# Designing a minibinder against a DUF2141 protein

The target is a DUF2141 domain-containing protein from Luminiphilus syltensis.

Target sequence: MANAALSEVEYAIEVNVTGAEPENGQMLISLFNASEDFLVTPLVQTIVPVDEQGNVSSSLGSHPPGYYAIAVVYDINKNGELDTGWFGIPKEEIGVSNNAKGRFGPSKWNDARFLLTDAPVKMEIQLAKAVP

Starting binder sequence: MQFVFAPRPPRTEEGRRDLRYARRLFDDLDDNPRGPRRQLRRARRRLRRALRRQRRRDDPDRNAIRGVQQAIFQVNWYLRELDND

Predicted complex (target, then binder):
């Protein structure tokens, strides 16, 4: 490339999730790039097993500069299915970038978003119960 | 409190619209908490209509159904929380 300043470049988004039980279950990780899609339609979604320390680290790929947000769901039973049984398992743990939380509703885009500009970003997310 | 409406994205534009409505409902509730009980009941009625529409289709959007069901669960949860103030 003769001039990188004139071309669109992409930077990596990585995520570390803490608070799961060691070697138990998997993490459903979703990346969002728009307020309208937040917690509805992910840009990228991946599933990563929990490691020996109760953590998950994953790359969510490389993306152009802009605002993004991440949501994670801890899927202990590993069936890969998150159906209406969610309310039957009210202790399911989730996390959102910036550890954002809503008062009556889910986390808001503006609280969860982070900016990707000219370097890779690594987001740290701590699991918390979905229902208090 | 945290939850995810639809862990897998809806397959249809109608399904996506229904979940975007649910998203905006909760955003608006947190920003403008006037009369949250009436607002939640109205939303529940609309979400139940969306659920019935999907279930009647020849090829229902299961991801949208799951997301709408989760939204209805969340509305019912908040209505119970308001009763416990």
């Amino acid at each position: 490339m003769a001039n990188a300043a004139l071309s669109e470049v992409e930077y990596a988004i990585e995520v570390n999730v803490t608070g799961a039980e060691p070697e138990n279950g998997q993490m459903l990780i979703s990346l969002f790039n728009a307020s309208e899609d937040f917690l509805v339609t992910p840009l990228v979604q991946t599933i990563v097993p929990v490691d020996e320390q109760g953590n998950v680290s994953s790359s969510l790929g490389s993306h152009p500069p802009g605002y993004y947000a991440i949501a994670v769901v801890y899927d202990i039973n590993k069936n890969g299915e998150l159906d209406t049984g969610w309310f039957g398992i009210p202790k399911e743990e989730i996390g959102v970038s910036n550890n954002a939380k809503g008062r009556f509703g889910p986390s808001k885009w503006n609280d969860a978003r982070f900016l990707l500009t000219d370097a890779p970003v690594k987001m740290e997310i701590q699991l918390a119960k979905a229902v208090p | 409190m945290q939850f995810v409406f639809a862990p897998r994205p809806p397959r249809t534009e109608e399904g996506r619209r229904d979940l975007r409505y649910a998203r905006r409902l909760f955003d608006d509730l947190d920003d403008n908490p006037r009369g949250p009980r009436r607002q939640l009941r109205r939303a529940r009625r609309r979400l139940r209509r969306a659920l019935r529409r999907q279930r009647r289709r020849d090829d229902p959007d299961r991801n949208a159904i799951r997301g709408v069901q989760q939204a209805i669960f969340q509305v019912n949860w908040y209505l119970r929380e308001l009763d416990n103030d």

Every structure and outcome here is a computed prediction, untested by experiment.

## Round 1: A6->Y

The binder's A6, in its N-terminal loop, only grazes the target's L39 and V40. Is the A6->Y variant's predicted binding stronger or weaker?

Prediction: Neither; about equal.

The tyrosine lies against target residues L28, S30, F32, A71 and V73 and hydrogen-bonds to S30. These added contacts bring no clear gain, so the starting design remains the incumbent, the design to beat.

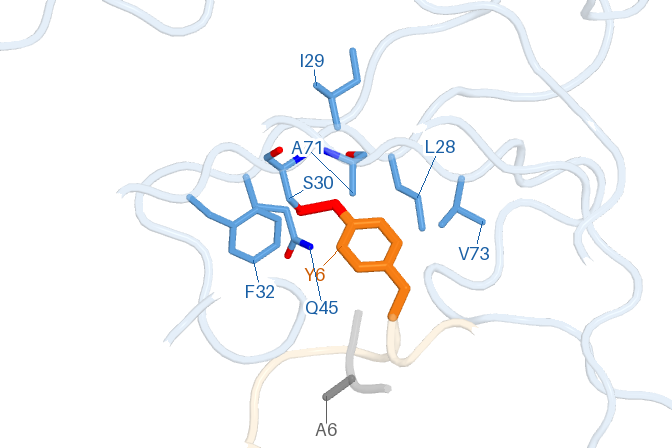
A6->Y near target L28, S30, F32, A71 and V73, with the old side chain gray, the new one orange and target residues blue. The close-ups each come from a single predicted structure, whose polar contacts are dashed; the discussion ignores those that don't recur across predictions.

## Round 2: F3->M

In the same binder loop, F3 rests on the target's P106. Does F3->M sacrifice predicted binding strength?

Prediction: Yes, strength is sacrificed.

The variant has no reliable pose. A flat aromatic ring may suit proline better than a flexible methionine does. F3 stays.

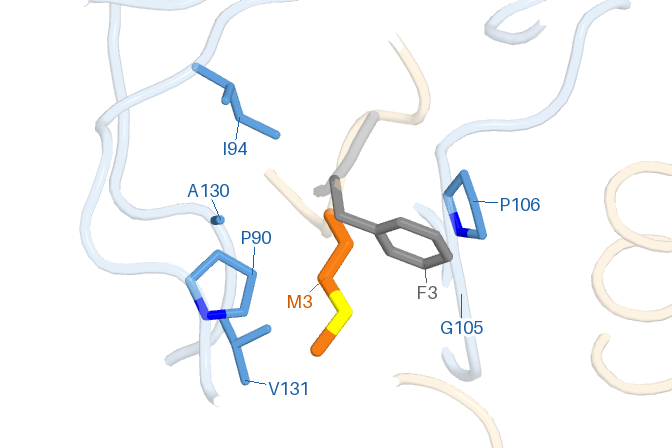
F3->M with target I94, G105, P106 and V131.

## Round 3: F26->G

F26, on the binder's first helix, covers the target's G105 and P106. Can the F26->G variant out-bind the incumbent in the model?

Prediction: No, it falls short.

No convincing complex emerges. Glycine probably leaves this patch uncovered and may loosen the helix too. F26 stays.

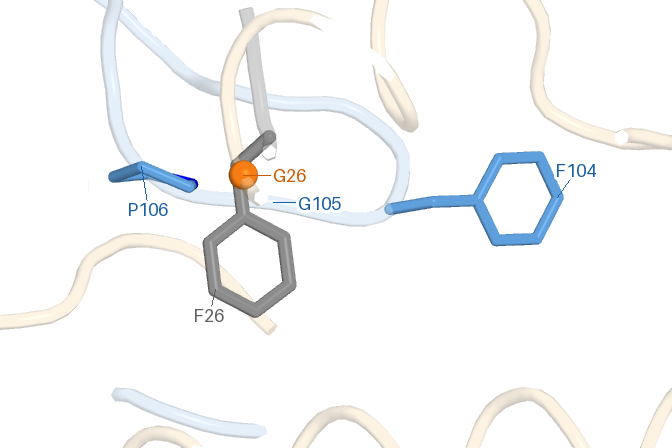
F26->G with target F104, G105 and P106.

## Round 4: Q2->N + R20->E

The binder's loop residue Q2 touches target I94 and K101 and hydrogen-bonds to the A100 backbone. Its R20, on the first helix, meets target E36 and forms a salt bridge with D37. What would you expect Q2->N + R20->E to do to binding strength?

Prediction: Probably weaken it.

The pose becomes uncertain, and the pair is dropped. Glutamate could repel the acidic target residues, and asparagine has less reach than glutamine, but either swap might be responsible.

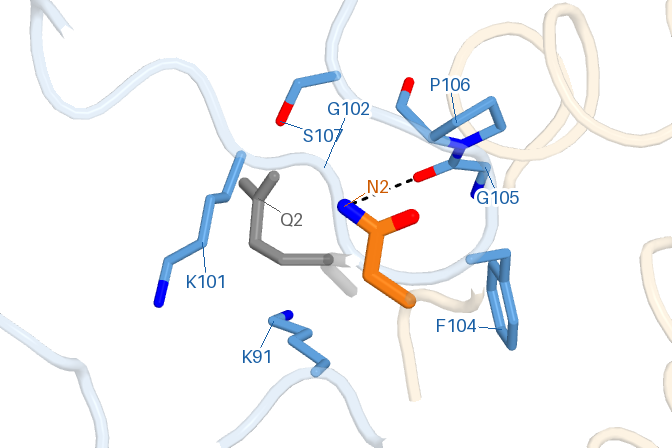
Q2->N with target K101, G102, P106 and S107.

## Round 5: L29->G + F73->I

L29, on the binder's first helix, brushes target F104, while F73, on the third, leans on target F87. After L29->G + F73->I, is the binder expected to attach better?

Prediction: No, it attaches less well.

The model cannot place this variant with confidence. Both swaps remove hydrophobic bulk, which could cost target contact or helix packing. Neither is kept.

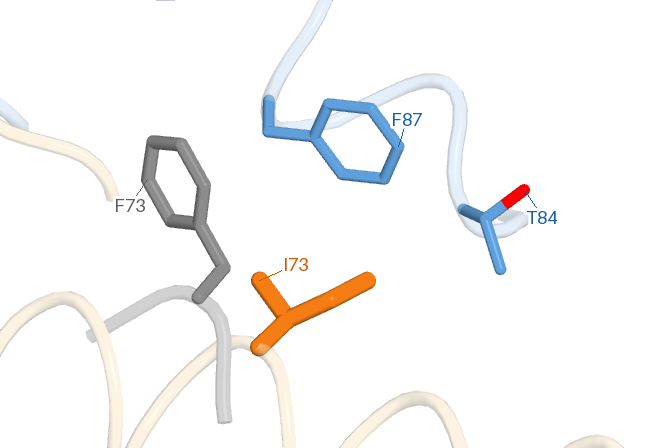
F73->I, laid onto the earlier design's pose, with target T84 and F87.

## Round 6: F5->W + P7->F

In the binder's loop, F5 lies on target P106. P7 touches target L82, and its backbone hydrogen-bonds to Q45. Does F5->W + P7->F make predicted binding stronger or weaker?

Prediction: Stronger.

F7 reaches target L28 and G80, while W5 only skims L39. Elsewhere, binder R16 meets T41, F73 meets G88, and Y78 bonds to the R103 backbone. The phenylalanine may fill space that proline leaves open, though the swaps cannot be credited separately. This variant becomes the incumbent.

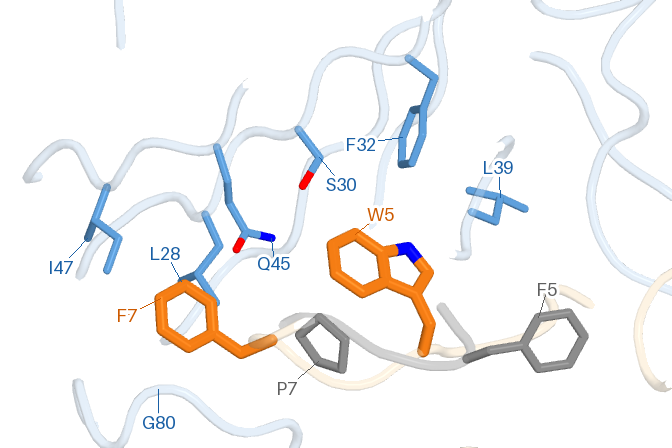
F5->W + P7->F with target L28, F32, L39, Q45 and G80.

## Round 7: W5->N

The binder's new W5 makes only glancing contact with target L39. Does W5->N give up predicted binding strength?

Prediction: Yes, a great deal of it.

No dependable pose remains. Tryptophan's light contact does not explain so large a loss; perhaps its bulk helps shape the loop in a way a small polar side chain cannot. W5 stays.

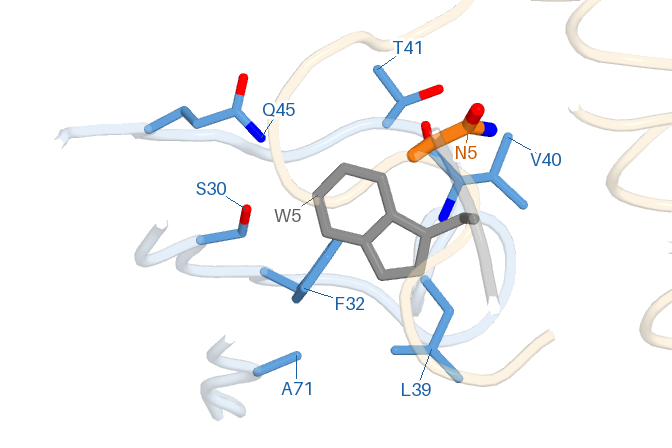
W5->N, laid onto the earlier design's pose, with target F32, L39 and V40.

## Round 8: Y78->H

Y78, on the binder's third helix, presses against target F104 and hydrogen-bonds to the backbone of R103 and F104. Can the Y78->H variant beat the incumbent's predicted binding?

Prediction: Yes, it can.

Histidine keeps the packing and the bond to F104 but gives up the bond to R103. Binder L40 now reaches F104 and V4 meets I94, while F7 leaves G80. The smaller ring may let the helices settle more closely around F104. H78 joins the incumbent.

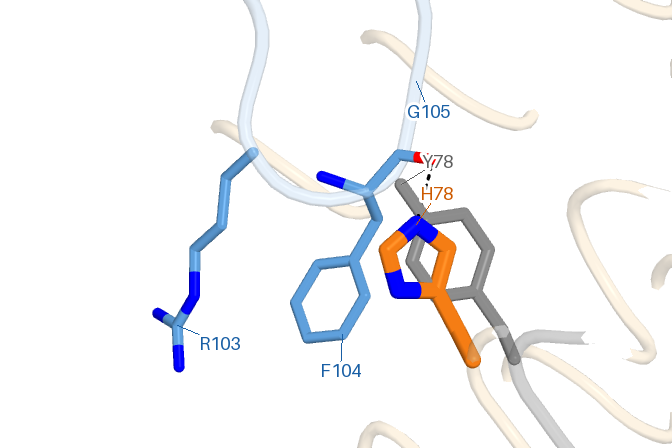
Y78->H with target R103, F104 and G105.

## Round 9: R20->G

In the incumbent, the first helix's R20 lies along target E36 and V40. What is R20->G likely to do to binding strength?

Prediction: Probably weaken it, and sharply.

Glycine loses E36 and scarcely reaches V40. Arginine plausibly offers both a long chain to cover valine and a positive charge beside an acidic patch, and it favors a helix more than glycine does. R20 stays.

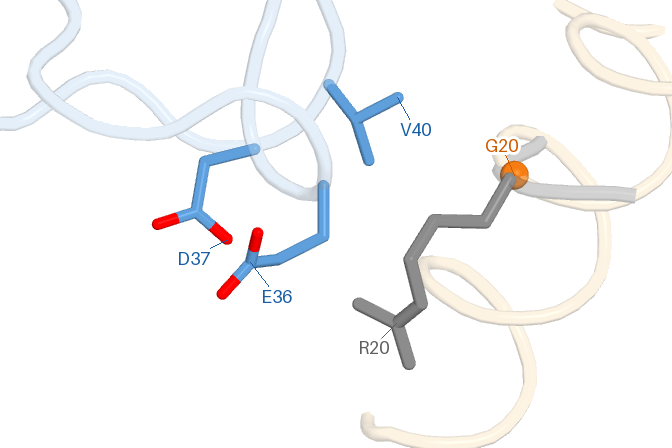
R20->G with target E36, D37 and V40.

## Round 10: M1->K

The binder's first residue, M1, sits against target V131. After M1->K, does the modelled binder attach better than before?

Prediction: No, it attaches less well.

Lysine touches target P132 instead. Binder F3 picks up V131, while A6 loses L39 and V40. A charged tip may suit this nonpolar spot poorly and disturb the rest of the loop. M1 stays.

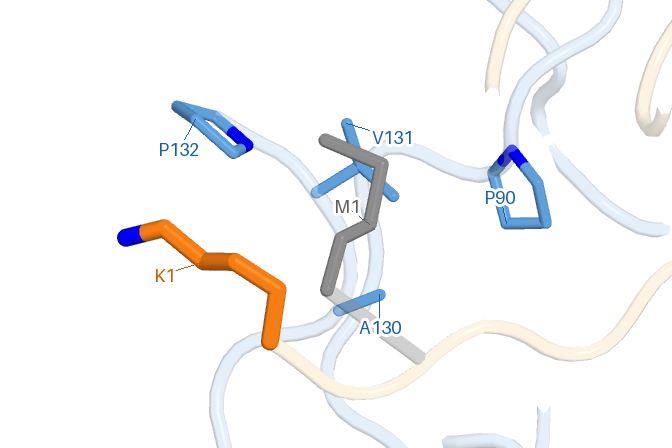
M1->K with target A130, V131 and P132.

## Round 11: L29->M

L29, on the binder's first helix, now nestles against target F104. Is predicted binding stronger or weaker with L29->M?

Prediction: Weaker.

Methionine still touches F104, but the pose shifts. Binder Q2 loses I94 and a hydrogen bond to S107, and A6 loses L39, although V4 and F7 find new partners. Leucine's branched shape may seat the binder better, and it is retained.

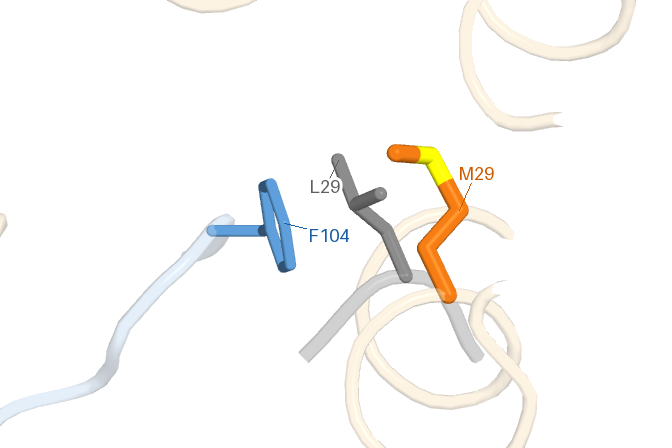
L29->M with target F104.

## Round 12: R20->M + L40->Y

Binder R20 touches target E36 and V40, and L40, on the second helix, touches F104. Does R20->M + L40->Y cost predicted binding strength?

Prediction: Yes, the cost is large.

M20 keeps V40 but loses E36, and Y40 has no lasting contact with the target. The binder shifts, and its A6 parts from L39 and V40. The missing charge, an oversized ring near F104, or both could be responsible. The incumbent stands.

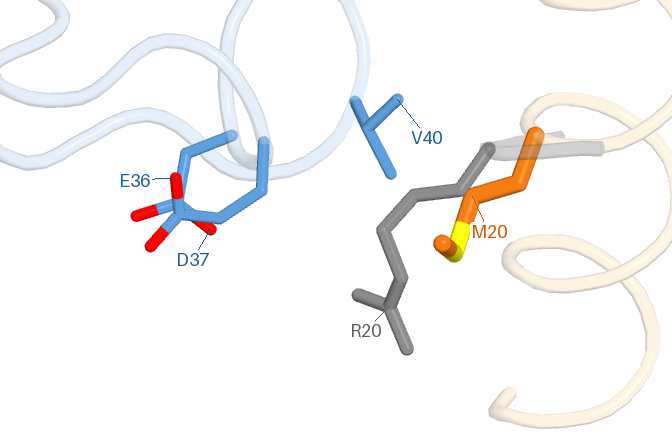
R20->M with target E36, D37 and V40.

## Round 13: R23->E

R23, on the binder's first helix, rests on target F38 and hydrogen-bonds to the backbone of F38 and S107. Is the R23->E variant expected to out-bind the incumbent?

Prediction: No, it falls far short.

The variant finds no trustworthy pose. Arginine can donate hydrogen bonds to backbone carbonyls and glutamate cannot, which likely explains the loss. R23 stays.

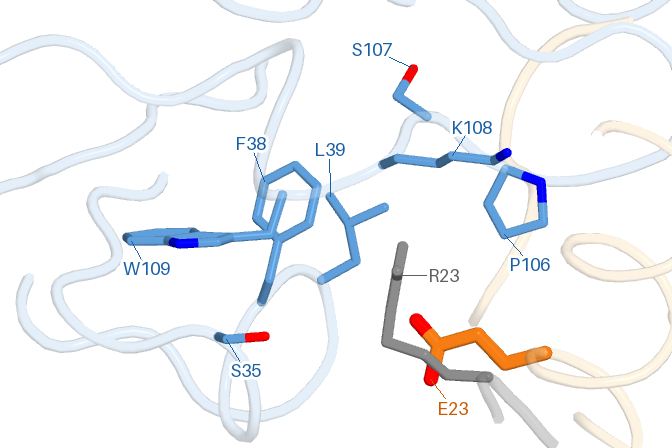
R23->E with target F38, S107 and K108.

## Round 14: L29->Y + Q74->P

Binder L29 packs against target F104, and Q74, on the third helix, hydrogen-bonds to that residue's backbone. What would you expect L29->Y + Q74->P to do to binding?

Prediction: Probably weaken it severely.

Neither new residue holds a steady target contact, and binder D30 loses its packing on R103 and F104 and its bond to F104. Proline may distort the helix and tyrosine may crowd the site, but their effects are not separable. Both are discarded.

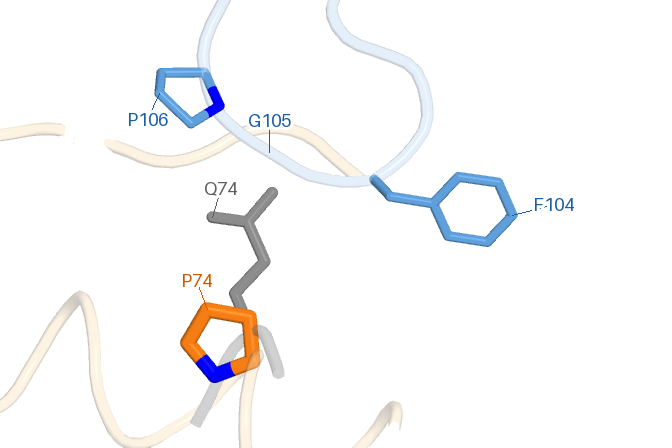
Q74->P with target F104, G105 and P106.

## Round 15: D31->Q

D31, on the binder's first helix, forms a salt bridge with target K108. With D31->Q, is the binder predicted to attach better?

Prediction: No, it attaches less well.

Glutamine makes no persistent contact. Binder D27 and D30 pair with K108 instead, but D30 loses its bonds to the R103 and G105 backbone, and binder P36 leaves F104. The charge at 31 may free D30 to hold that loop. D31 stays.

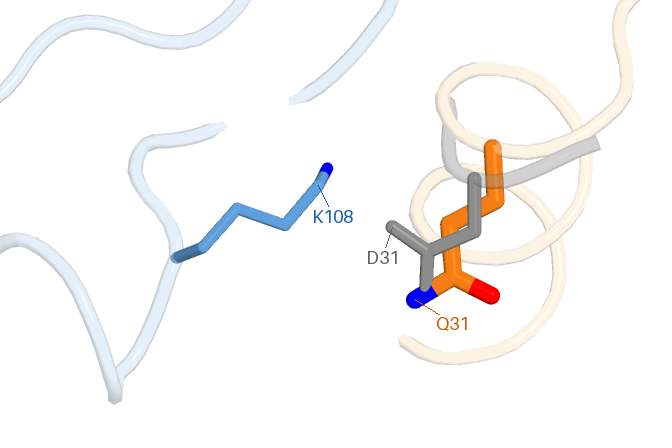
D31->Q with target K108.

## Round 16: A43->I

A43, on the binder's second helix, has no steady contact with the target. Does A43->I leave predicted binding stronger or weaker?

Prediction: Stronger.

Isoleucine also stays clear of the target, though binder V4 gains contact with L39. The contacts do not readily explain the improvement; tighter packing within the binder is one possibility. I43 is carried forward.

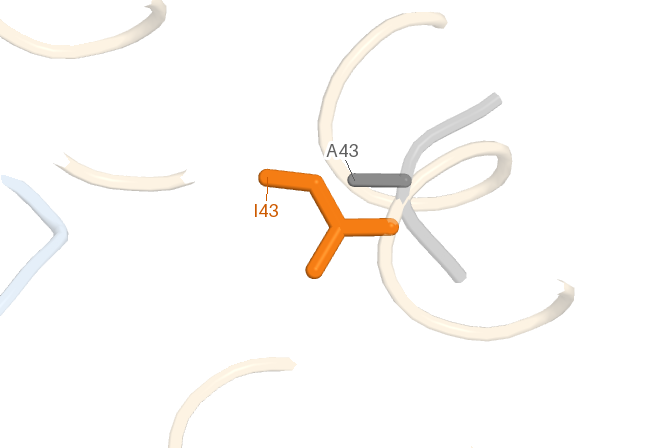
A43->I, with no target residue close enough to be drawn.

## The final design

The best design overall carries F5->W + P7->F + Y78->H + A43->I. It has a confidently modelled interface and is predicted to bind far better than the starting design.

Final binder sequence: MQFVWAFRPPRTEEGRRDLRYARRLFDDLDDNPRGPRRQLRRIRRRLRRALRRQRRRDDPDRNAIRGVQQAIFQVNWHLRELDND

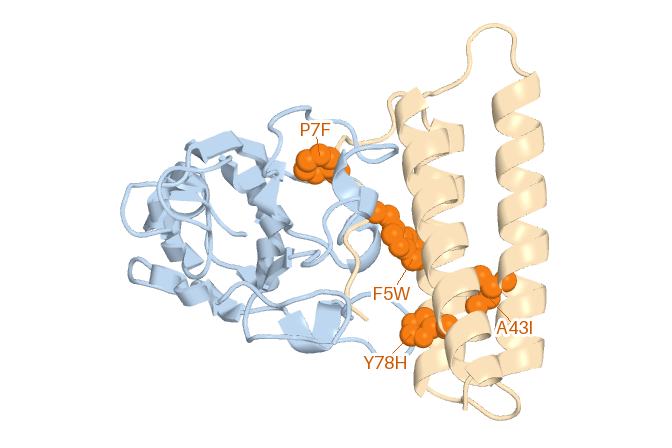
The final complex, with the target pale blue, the binder pale orange and side chains that differ from the start as orange spheres.

## What this target wants from a binder

The predictions favor a snug fit around the target's R103 to P106 loop. Binder F26, L29 and L40 supply hydrophobic packing, while D30, Q74 and H78 hydrogen-bond to its backbone. Leucine is preferred to methionine at 29, and histidine to tyrosine at 78.

In the binder's N-terminal loop, they favor methionine at 1 and aromatic rings at 3, 5 and 7. In the final model, M1 touches target V131, F3 meets W86, W5 rests on P106, and F7 sits among L28, V73 and L82.

Along the first helix, they favor arginine at 20 beside target E36 and V40, arginine at 23 against F38, and an acidic residue at 31 facing K108. Away from the interface, isoleucine is preferred to alanine at 43.

The models argue against glycine at 20 or 26, a reversed charge at 23, a neutral amide at 31, lysine at 1 and a small polar residue at 5. Proline at 74 and tyrosine at 29 or 40 are suspect, although each appears only in a paired swap. Extra contact alone is no guarantee, as tyrosine at 6 touches more of the target without a predicted gain.